# Side-chain recognition between a minibinder and CheW

The surface that the binder covered on CheW, a chemotaxis coupling protein from Ruminococcus, was formed largely by strands, with a short helix and loops alongside. It mixed hydrophobic side chains with exposed backbone and charges of both signs. The binder was a helical miniprotein of 87 residues. All structures and binding effects described here were computed, not measured.

Target sequence: MEESQNKYLIFTVDGRTFAMGFSDVRLIVPAQNACKVPDLPDYVDGTIVNEGKTVTVIDLRKRFGYPDRVTTDRECIIICDTKKSLGLLCDNITGFVETENDDIQPPPDVNNEVNPRFISGTFLHEGQPCFIITPELIIRPDDEEKFAALPE

Starting binder sequence: MKREEYRRDLRQIFEWLFGDNVDEQEDVIDDLVDKASTREEIRRIIEENKDRFLENMRDRIELFGSEERAIENMVELVEHQYLKVYR

Predicted starting complex, target first:
């Protein structure tokens, strides 16, 4: 078995397609009720415990500025393979793709679908733009100190 | 320790895939944990059980786009978790 550097998890938020490098993914779990933490930013859904570790769950709709969604039973949390365990609450996972480096374009200067600050690259997947995000870009820089105080 | 971590990880993935039907998949989780250490062996166990998997995750199949993609996605998920735990 081998770990591919160009393999991406494909997921959706508010009908838009995103990708995250498979090496950044630790585990995919069902969405679950998060414990609310009053001093964390509005885009934090709360915390959950996974395997005895605290995972801070980011609501990607709120982080990206999308409308509140209609509840579905297909929501999941992507637990990221990061020093401080982040979970990304998304609408659905739709697949996996291996892409070539030549097919990845640099982040756009302007994008009406998602703020380009979150995007580390783009590629086309089945004719749709697919926005590569990384866990490190999700937390607002002004909020980093608040997350650093949380347990790992 | 690693075996139990892998089993718990697969259980959580199967909960996401199968929802309320996850308990009916415990024997396959045990087979994956105990009998497979390569992508080919993982695929073989998943393919041997594909009919009941496809029946028990019908809503998930539409999300993935086809029955073939659903099965391939299961192989990818299980292999990824194996590598995260053992490599």
């Amino acid at each position: 078995m081998e770990e591919s550097q160009n393999k991406y998890l494909i997921f959706t938020v508010d009908g838009r397609t995103f990708a995250m490098g498979f090496s950044d993914v630790r585990l995919i779990v069902p969405a679950q009720n998060a414990c609310k933490v009053p001093d964390l930013p509005d885009y934090v859904d709360g915390t959950i415990v996974n395997e005895g570790k605290t995972v801070t769950v980011i609501d990607l709709r709120k982080r990206f500025g999308y409308p509140d969604r209609v509840t579905t039973d297909r929501e999941c949390i992507i637990i990221c393979d990061t020093k401080k365990s982040l979970g990304l609450l998304c609408d659905n996972i739709t697949g996996f793709v291996e892409t070539e480096n030549d097919d990845i374009q640099p982040p756009p200067d302007v994008n009406n679908e998602v703020n380009p600050r979150f995007i580390s690259g783009t590629f086309l997947h089945e004719g749709q733009p697919c926005f590569i995000i990384t866990p490190e870009l999700i937390i607002r820089p002004d909020d980093e100190e608040k997350f650093a105080a949380l347990p790992e | 320790m690693k075996r139990e971590e892998y089993r718990r990880d697969l259980r959580q993935i199967f909960e996401w895939l199968f929802g309320d039907n996850v308990d009916e998949q415990e024997d396959v989780i045990d087979d994956l944990v105990d009998k497979a250490s390569t992508r080919e062996e993982i695929r073989r166990i998943i393919e041997e059980n594909k009919d009941r998997f496809l029946e028990n995750m019908r809503d998930r199949i539409e999300l993935f786009g086809s029955e073939e993609r659903a099965i391939e996605n299961m192989v990818e998920l299980v292999e990824h978790q194996y590598l995260k735990v053992y490599r």

Every edit was made in the binder, and each variant was compared with the current lead, initially the starting design.

## 1. E15D

E15D was predicted to diminish binding. Glu15, in the binder's first helix, rested against the target's Pro30, and the shorter aspartate did too. With both charge and partner preserved, the contacts left the loss unexplained.

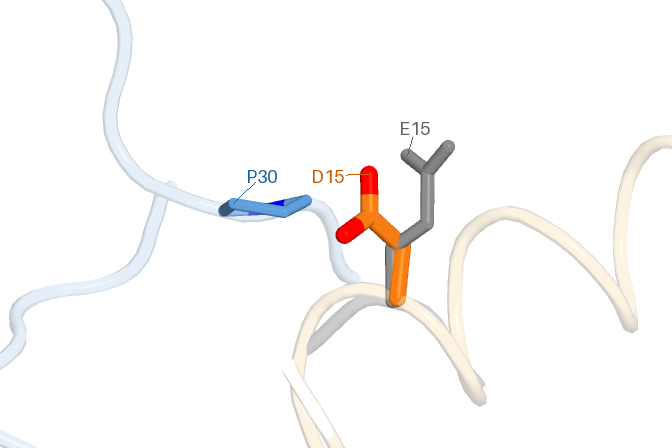
E15D beside the target's Pro30, with the old side chain gray, the new one orange and target residues blue. These views use one predicted model apiece and draw its polar contacts as dashes; some don't hold up in repeat predictions, and the text doesn't count them.

## 2. R39Y

With R39Y, predicted affinity fell. The edit removed a positive charge in helix 3 from the vicinity of the target's Lys7 and laid a tyrosine against its Met1. Elsewhere, the binder's Trp16 lost touch with the target's Ile28, which may have outweighed any relief from repulsion.

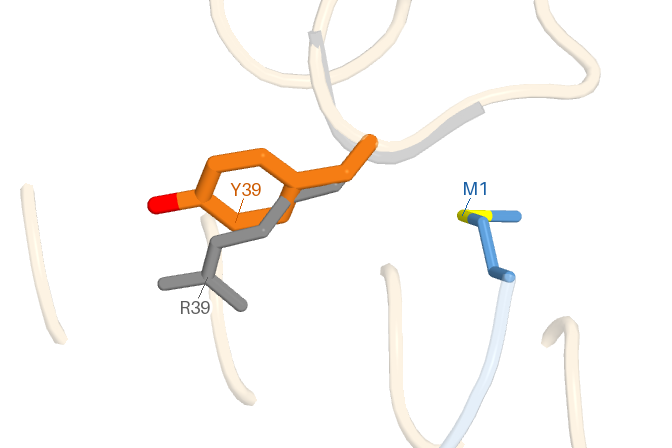
R39Y shown with the target's Met1.

## 3. D59Q

D59Q was computed to be unfavorable. Asp59, in a binder loop, packed against the target's Arg74 and formed a salt bridge with it, despite the nearby negative charge of the target's Asp73. Neutral glutamine only grazed Arg74, suggesting that the attraction had been worth more than the repulsion cost.

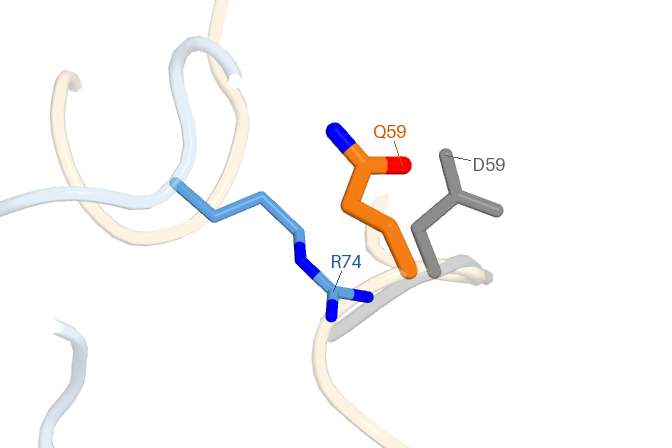
D59Q near the target's Arg74.

## 4. Q81M

Predicted affinity dropped with Q81M. Gln81, in helix 5, donated a hydrogen bond to the backbone of the target's Arg26 while leaning on its Leu27. Methionine kept the packing but had no donor, and the binder's His80 also lost its packing against the target's Val25. The exposed strand backbone probably needed a polar partner.

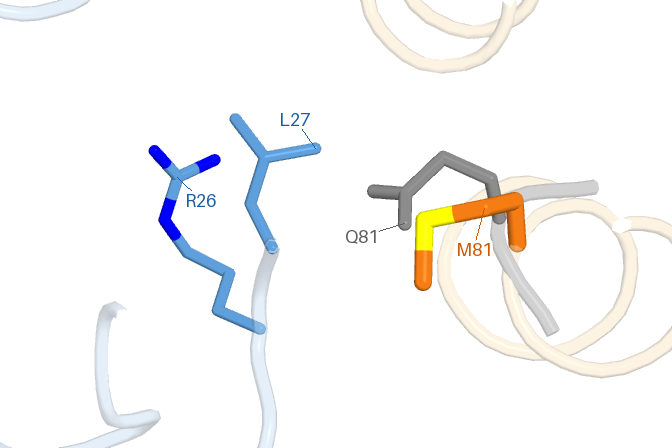
Q81M with the target's Arg26 and Leu27.

## 5. R8H+E76Q

R8H+E76Q was predicted to diminish binding sharply. In the current lead, Arg8 in helix 1 formed a salt bridge with the target's Glu51, while Glu76 in helix 5 paired with its Lys7 and touched its Phe96. The variant could not be placed on the target with confidence. Losing both charges was a plausible cause, but their shares could not be separated.

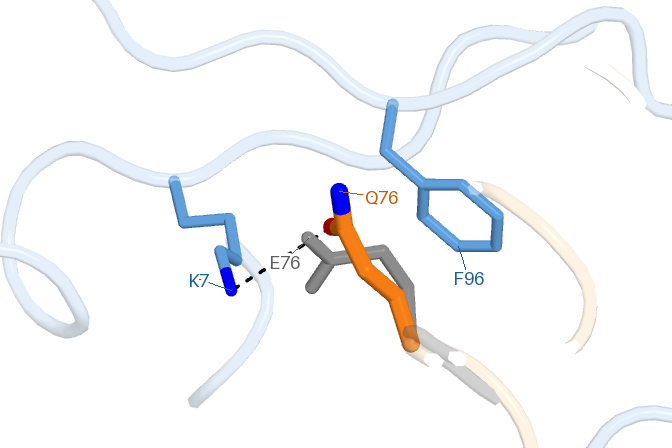
The E76Q edit with the target's Lys7 and Phe96.

## 6. N73Y

N73Y lowered predicted affinity. Asn73, in helix 5, lay against the target's Phe96, and tyrosine extended that contact to Gly95. Meanwhile the binder's Leu83 lost contact with the target's Glu2. The bulky ring may have disturbed the seating of the helix.

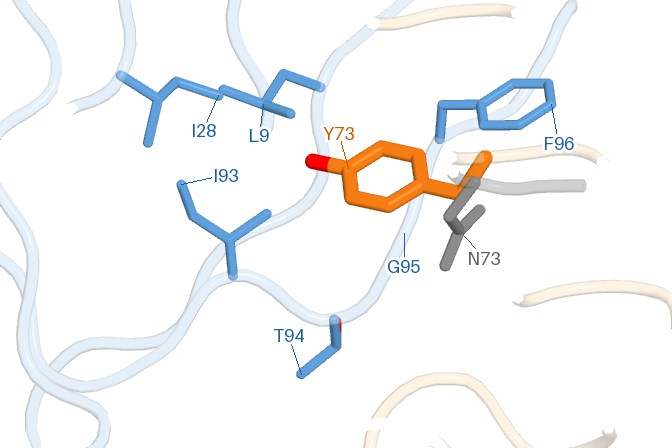
N73Y among target residues including Thr94, Gly95 and Phe96.

## 7. T38S+L63F

T38S+L63F left predicted affinity essentially unchanged, and the current lead was retained. Thr38, in a loop, had only brushed the target's Met1, and serine made no lasting contact. In helix 4, Phe63 met the target's Asn92 as leucine had. The binder's Ile42 let go of Met1 and its Asp59 of the target's Arg74, so these contacts appeared dispensable here, unless something compensated.

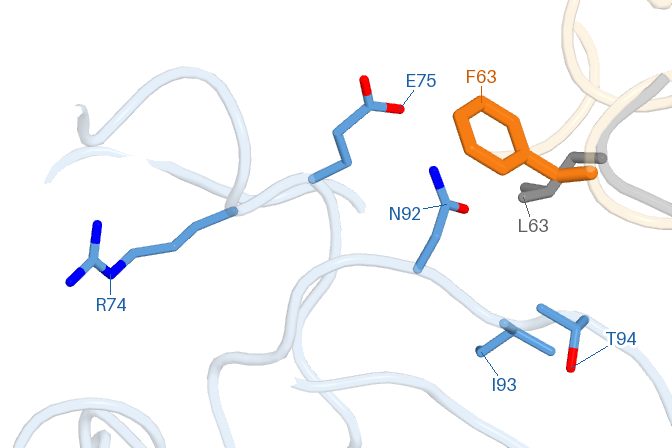
The L63F edit near the target's Asn92, Ile93 and Thr94.

## 8. H80M

H80M was predicted to boost binding, and the variant became the current lead. His80, in helix 5, packed against the target's Phe22 and Val25 and hydrogen-bonded to the Val25 backbone. Methionine gave up that bond but kept both packing partners, and the binder's Lys84 gained a hydrogen bond to the Phe22 backbone. A flexible, nonpolar side chain probably suited this hydrophobic patch better than a polar ring.

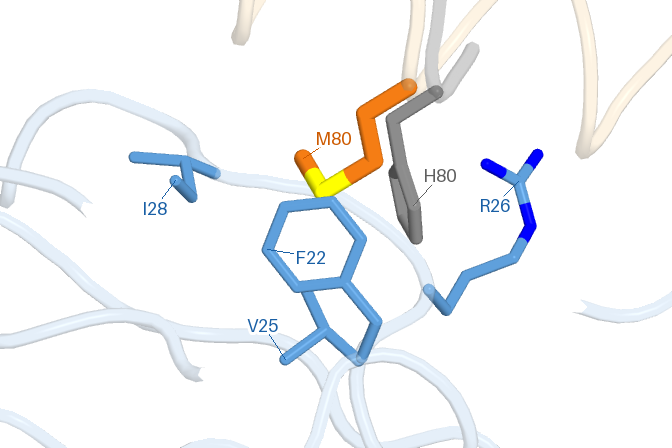
H80M beside the target's Phe22, Val25, Arg26 and Ile28.

## 9. E76A

Predicted affinity fell steeply with E76A. Alanine still touched the target's Phe96 but could not form the salt bridge to its Lys7. Farther along the helix, the binder's Gln81 and Leu83 lost their packing against the target's Leu27 and Met1, respectively. The charge pair therefore seemed to help anchor helix 5.

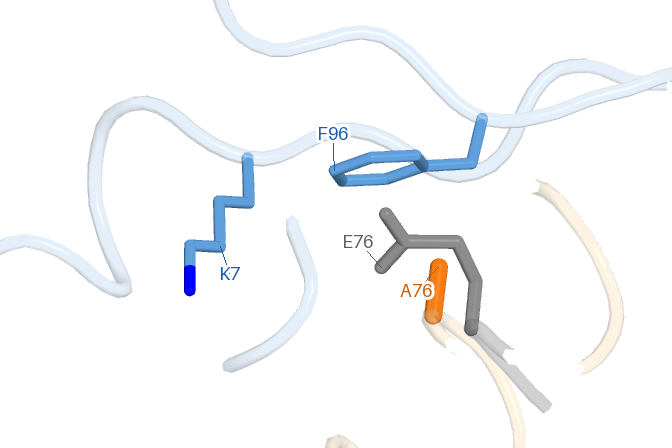
E76A with the target's Lys7 and Phe96.

## 10. L32I+R60Q

The pair L32I+R60Q was computed to be unfavorable. Neither leucine nor isoleucine at position 32, in helix 2, made persistent contact with the target. In helix 4, Gln60 settled against the target's Arg74, which Arg60 had scarcely reached. The contacts revealed neither the cause nor the edit responsible.

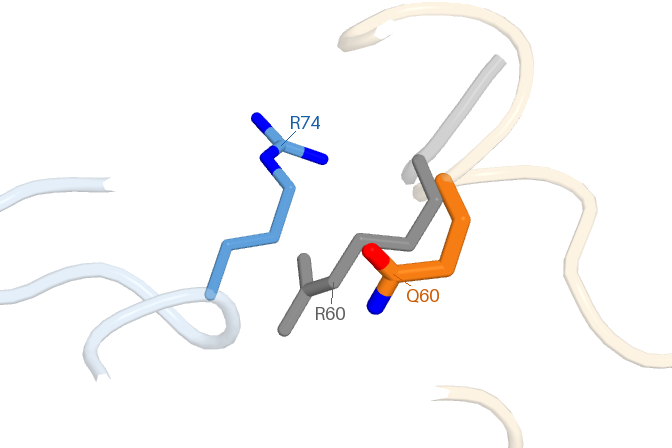
The R60Q edit beside the target's Arg74.

## 11. L83K

L83K was computed to be roughly neutral and was not carried forward. Late in helix 5, lysine preserved leucine's contact with the target's Met1 and added packing and a salt bridge with its Glu3. An ion pair at a probably flexible chain end may barely repay the cost of shedding water.

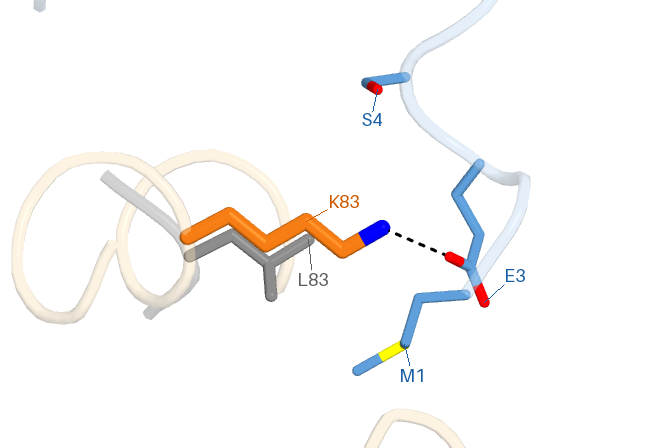
L83K near the target's Met1, Glu3 and Ser4.

## 12. R8K+D59E

R8K+D59E was predicted to diminish binding, although both edits conserved charge. Lys8 barely reached the target's Glu51, with which arginine had packed and paired. Glu59 lost the salt bridge to the target's Arg74 and lay near its negative Asp73. Either edit could have been responsible, as both charge pairs seemed sensitive to side-chain geometry.

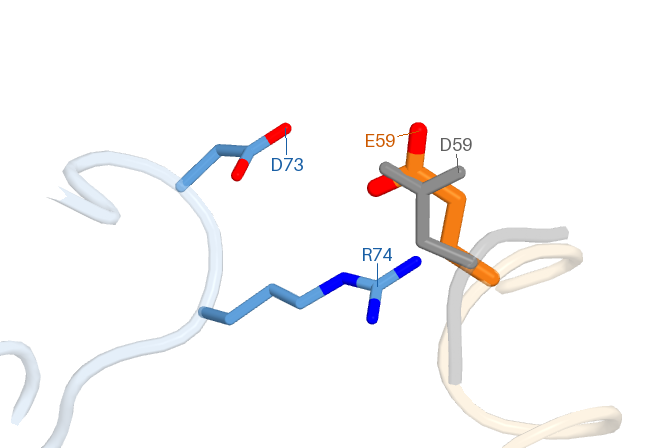
The D59E edit with the target's Asp73 and Arg74.

## 13. R69K+E76D

Predicted affinity rose with R69K+E76D, and this variant, which kept Met80, became the current lead. Both helix 5 positions retained their partners: Lys69 paired with the target's Glu126, and Asp76 paired with its Lys7 while touching its Phe96. The binder's Met80 now reached the target's Ile28, although the binder's Ile13 left Leu27 on the same strand. The shorter side chains may have reseated the helix, but this variant alone could credit neither edit.

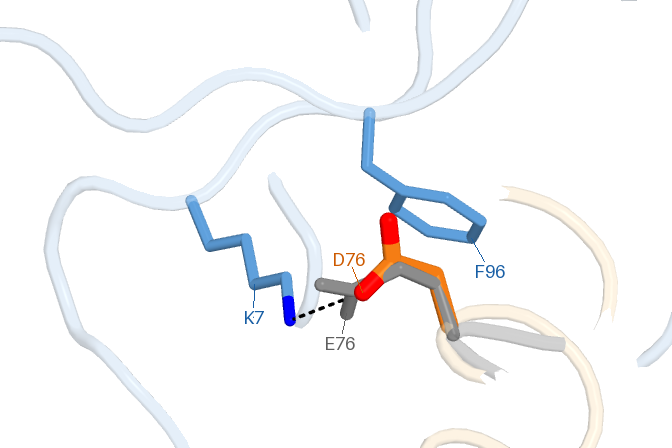
The E76D edit with the target's Lys7 and Phe96.

## 14. D9N+L83E

D9N+L83E made little difference to predicted binding, so the current lead stood. In helix 1, Asn9 stayed against the target's Leu27, shedding both aspartate's salt bridge to Arg26 and its repulsion from Glu51. Glu83 abandoned leucine's contacts with the target's Met1 and Phe22. The binder's Glu5 and Met80 also lost the target's Arg26 and Ile28, respectively. Reduced repulsion may have offset these losses.

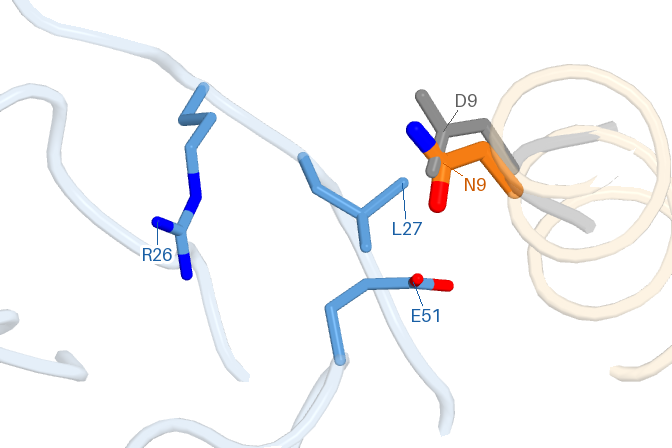
The D9N edit among the target's Arg26, Leu27 and Glu51.

## 15. R60Q

On its own, R60Q was computed to be unfavorable. Arg60 had no stable target contact in the current lead, whereas glutamine lay against the target's Arg74. The binder's Ile13 and Trp16 gained the target's Leu27 and Ile28, while its Met80 lost Ile28. These exchanges offered no clear explanation, but R60Q could also have accounted for the earlier result with L32I.

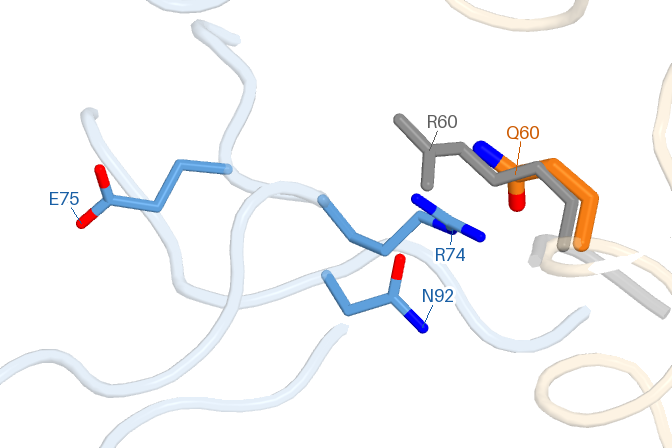
R60Q with the target's Arg74, Glu75 and Asn92.

## 16. E5R

E5R was computed to be strongly unfavorable. Glu5, in helix 1, had formed a salt bridge with the target's Arg26, and the edit put two positive charges together. The binder's Asp9 and Glu79 also lost their bridges to the target's Arg26 and Lys7, respectively, and Met80 again left Ile28. Since D9N+L83E had tolerated losing the Arg26 bridges, repulsion and its wider effects were the likelier cause.

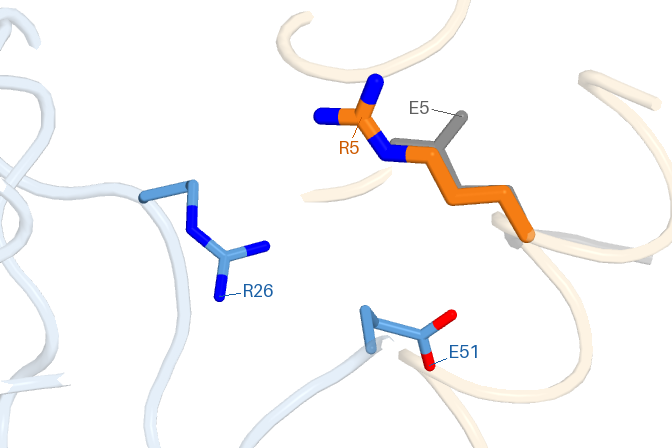
E5R near the target's Arg26 and Glu51.

## 17. E79F

E79F brought a large fall in predicted affinity. Glu79, in helix 5, had touched the target's Met1 and paired with its Lys7, whereas phenylalanine found no lasting partner. The binder's Asp76 lost Lys7 too, its Glu5 lost the target's Arg26, and its Met80 lost Ile28. The two helix 5 carboxylates probably held the lysine cooperatively.

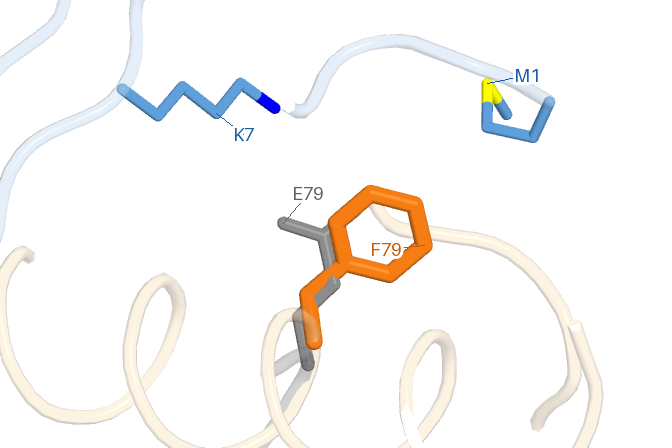
E79F with the target's Met1 and Lys7.

## 18. D76E

D76E, which restored glutamate while keeping Lys69, was predicted to diminish binding. Both acids paired with the target's Lys7 and touched its Phe96. With glutamate, however, the target's Ile28 met the binder's Trp16 instead of Met80, and its Leu27 regained the binder's Ile13. This reversal isolated a preference for aspartate in this background, perhaps because the shorter side chain let helix 5 sit more snugly.

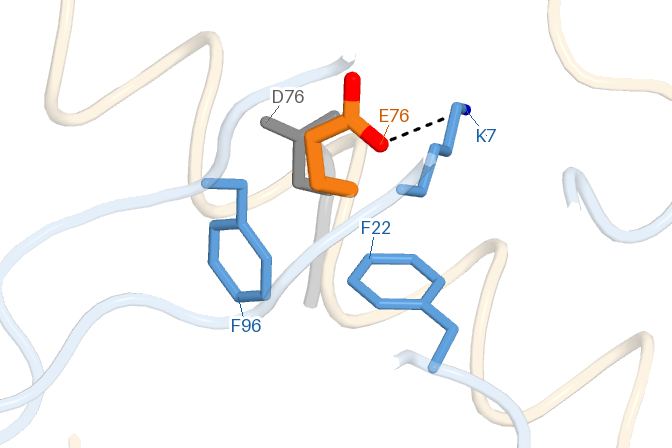
D76E among the target's Lys7, Phe22 and Phe96.

## 19. L77F

Predicted affinity declined with L77F. Leu77, in helix 5, packed against the target's Phe96, and phenylalanine also reached its Ile28 and Ile93. The binder's Glu15 and Trp16 gained contact with the target's Pro30 and Ile28, respectively. These additions did not explain the decline, though the larger ring may have crowded the interface.

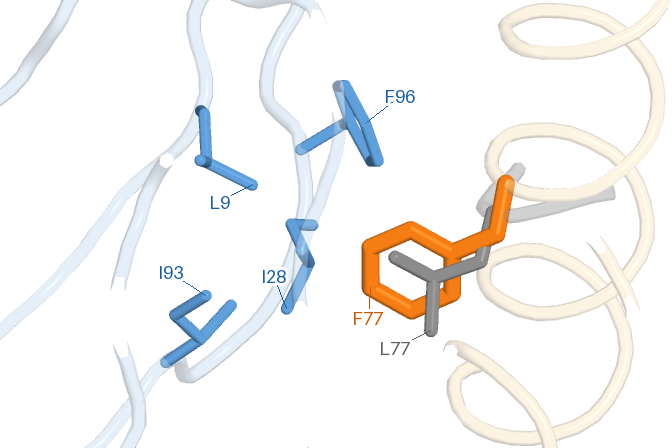
L77F among the target's Leu9, Ile28, Ile93 and Phe96.

## The resulting design

The best design carried R69K+E76D+H80M, all in helix 5. Its predicted binding was far stronger than that of the starting design, and its interface was modelled with confidence.

Final binder sequence: MKREEYRRDLRQIFEWLFGDNVDEQEDVIDDLVDKASTREEIRRIIEENKDRFLENMRDRIELFGSEEKAIENMVDLVEMQYLKVYR

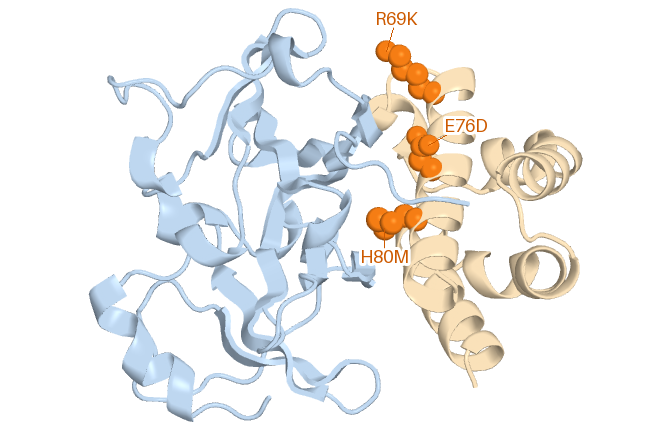
The final complex, with the target pale blue, the binder pale orange and the side chains that differ from the start as orange spheres.

## What this CheW surface asked of a binder

The predictions favored nonpolar packing framed by well-placed charges. Methionine at binder position 80 suited the target's Phe22, Val25, Ile28 and Phe96, with leucine preferred to phenylalanine at 77. Binder Trp16 and Phe64 supplied further packing but were never varied.

The target's Lys7 called for acids at binder positions 76 and 79, preferably aspartate at 76. Exposed target backbone favored hydrogen-bond donors, supplied by the binder's Gln81 and Lys84, and the binder's Asn73 ended up bonded to the backbone of the target's Thr94. Around the edge, the predictions supported keeping the binder's Glu5 opposite Arg26, Arg8 opposite Glu51 and a positive residue at 69 opposite Glu126, along with its own Glu15, Asp59 and Arg60. Position 83 appeared tolerant.

The computed penalties were largest for removing an acid beside the target's Lys7 or placing a positive charge against its Arg26. Aromatic rings at binder positions 39, 73 and 77 were also disfavored, even though each made new contacts.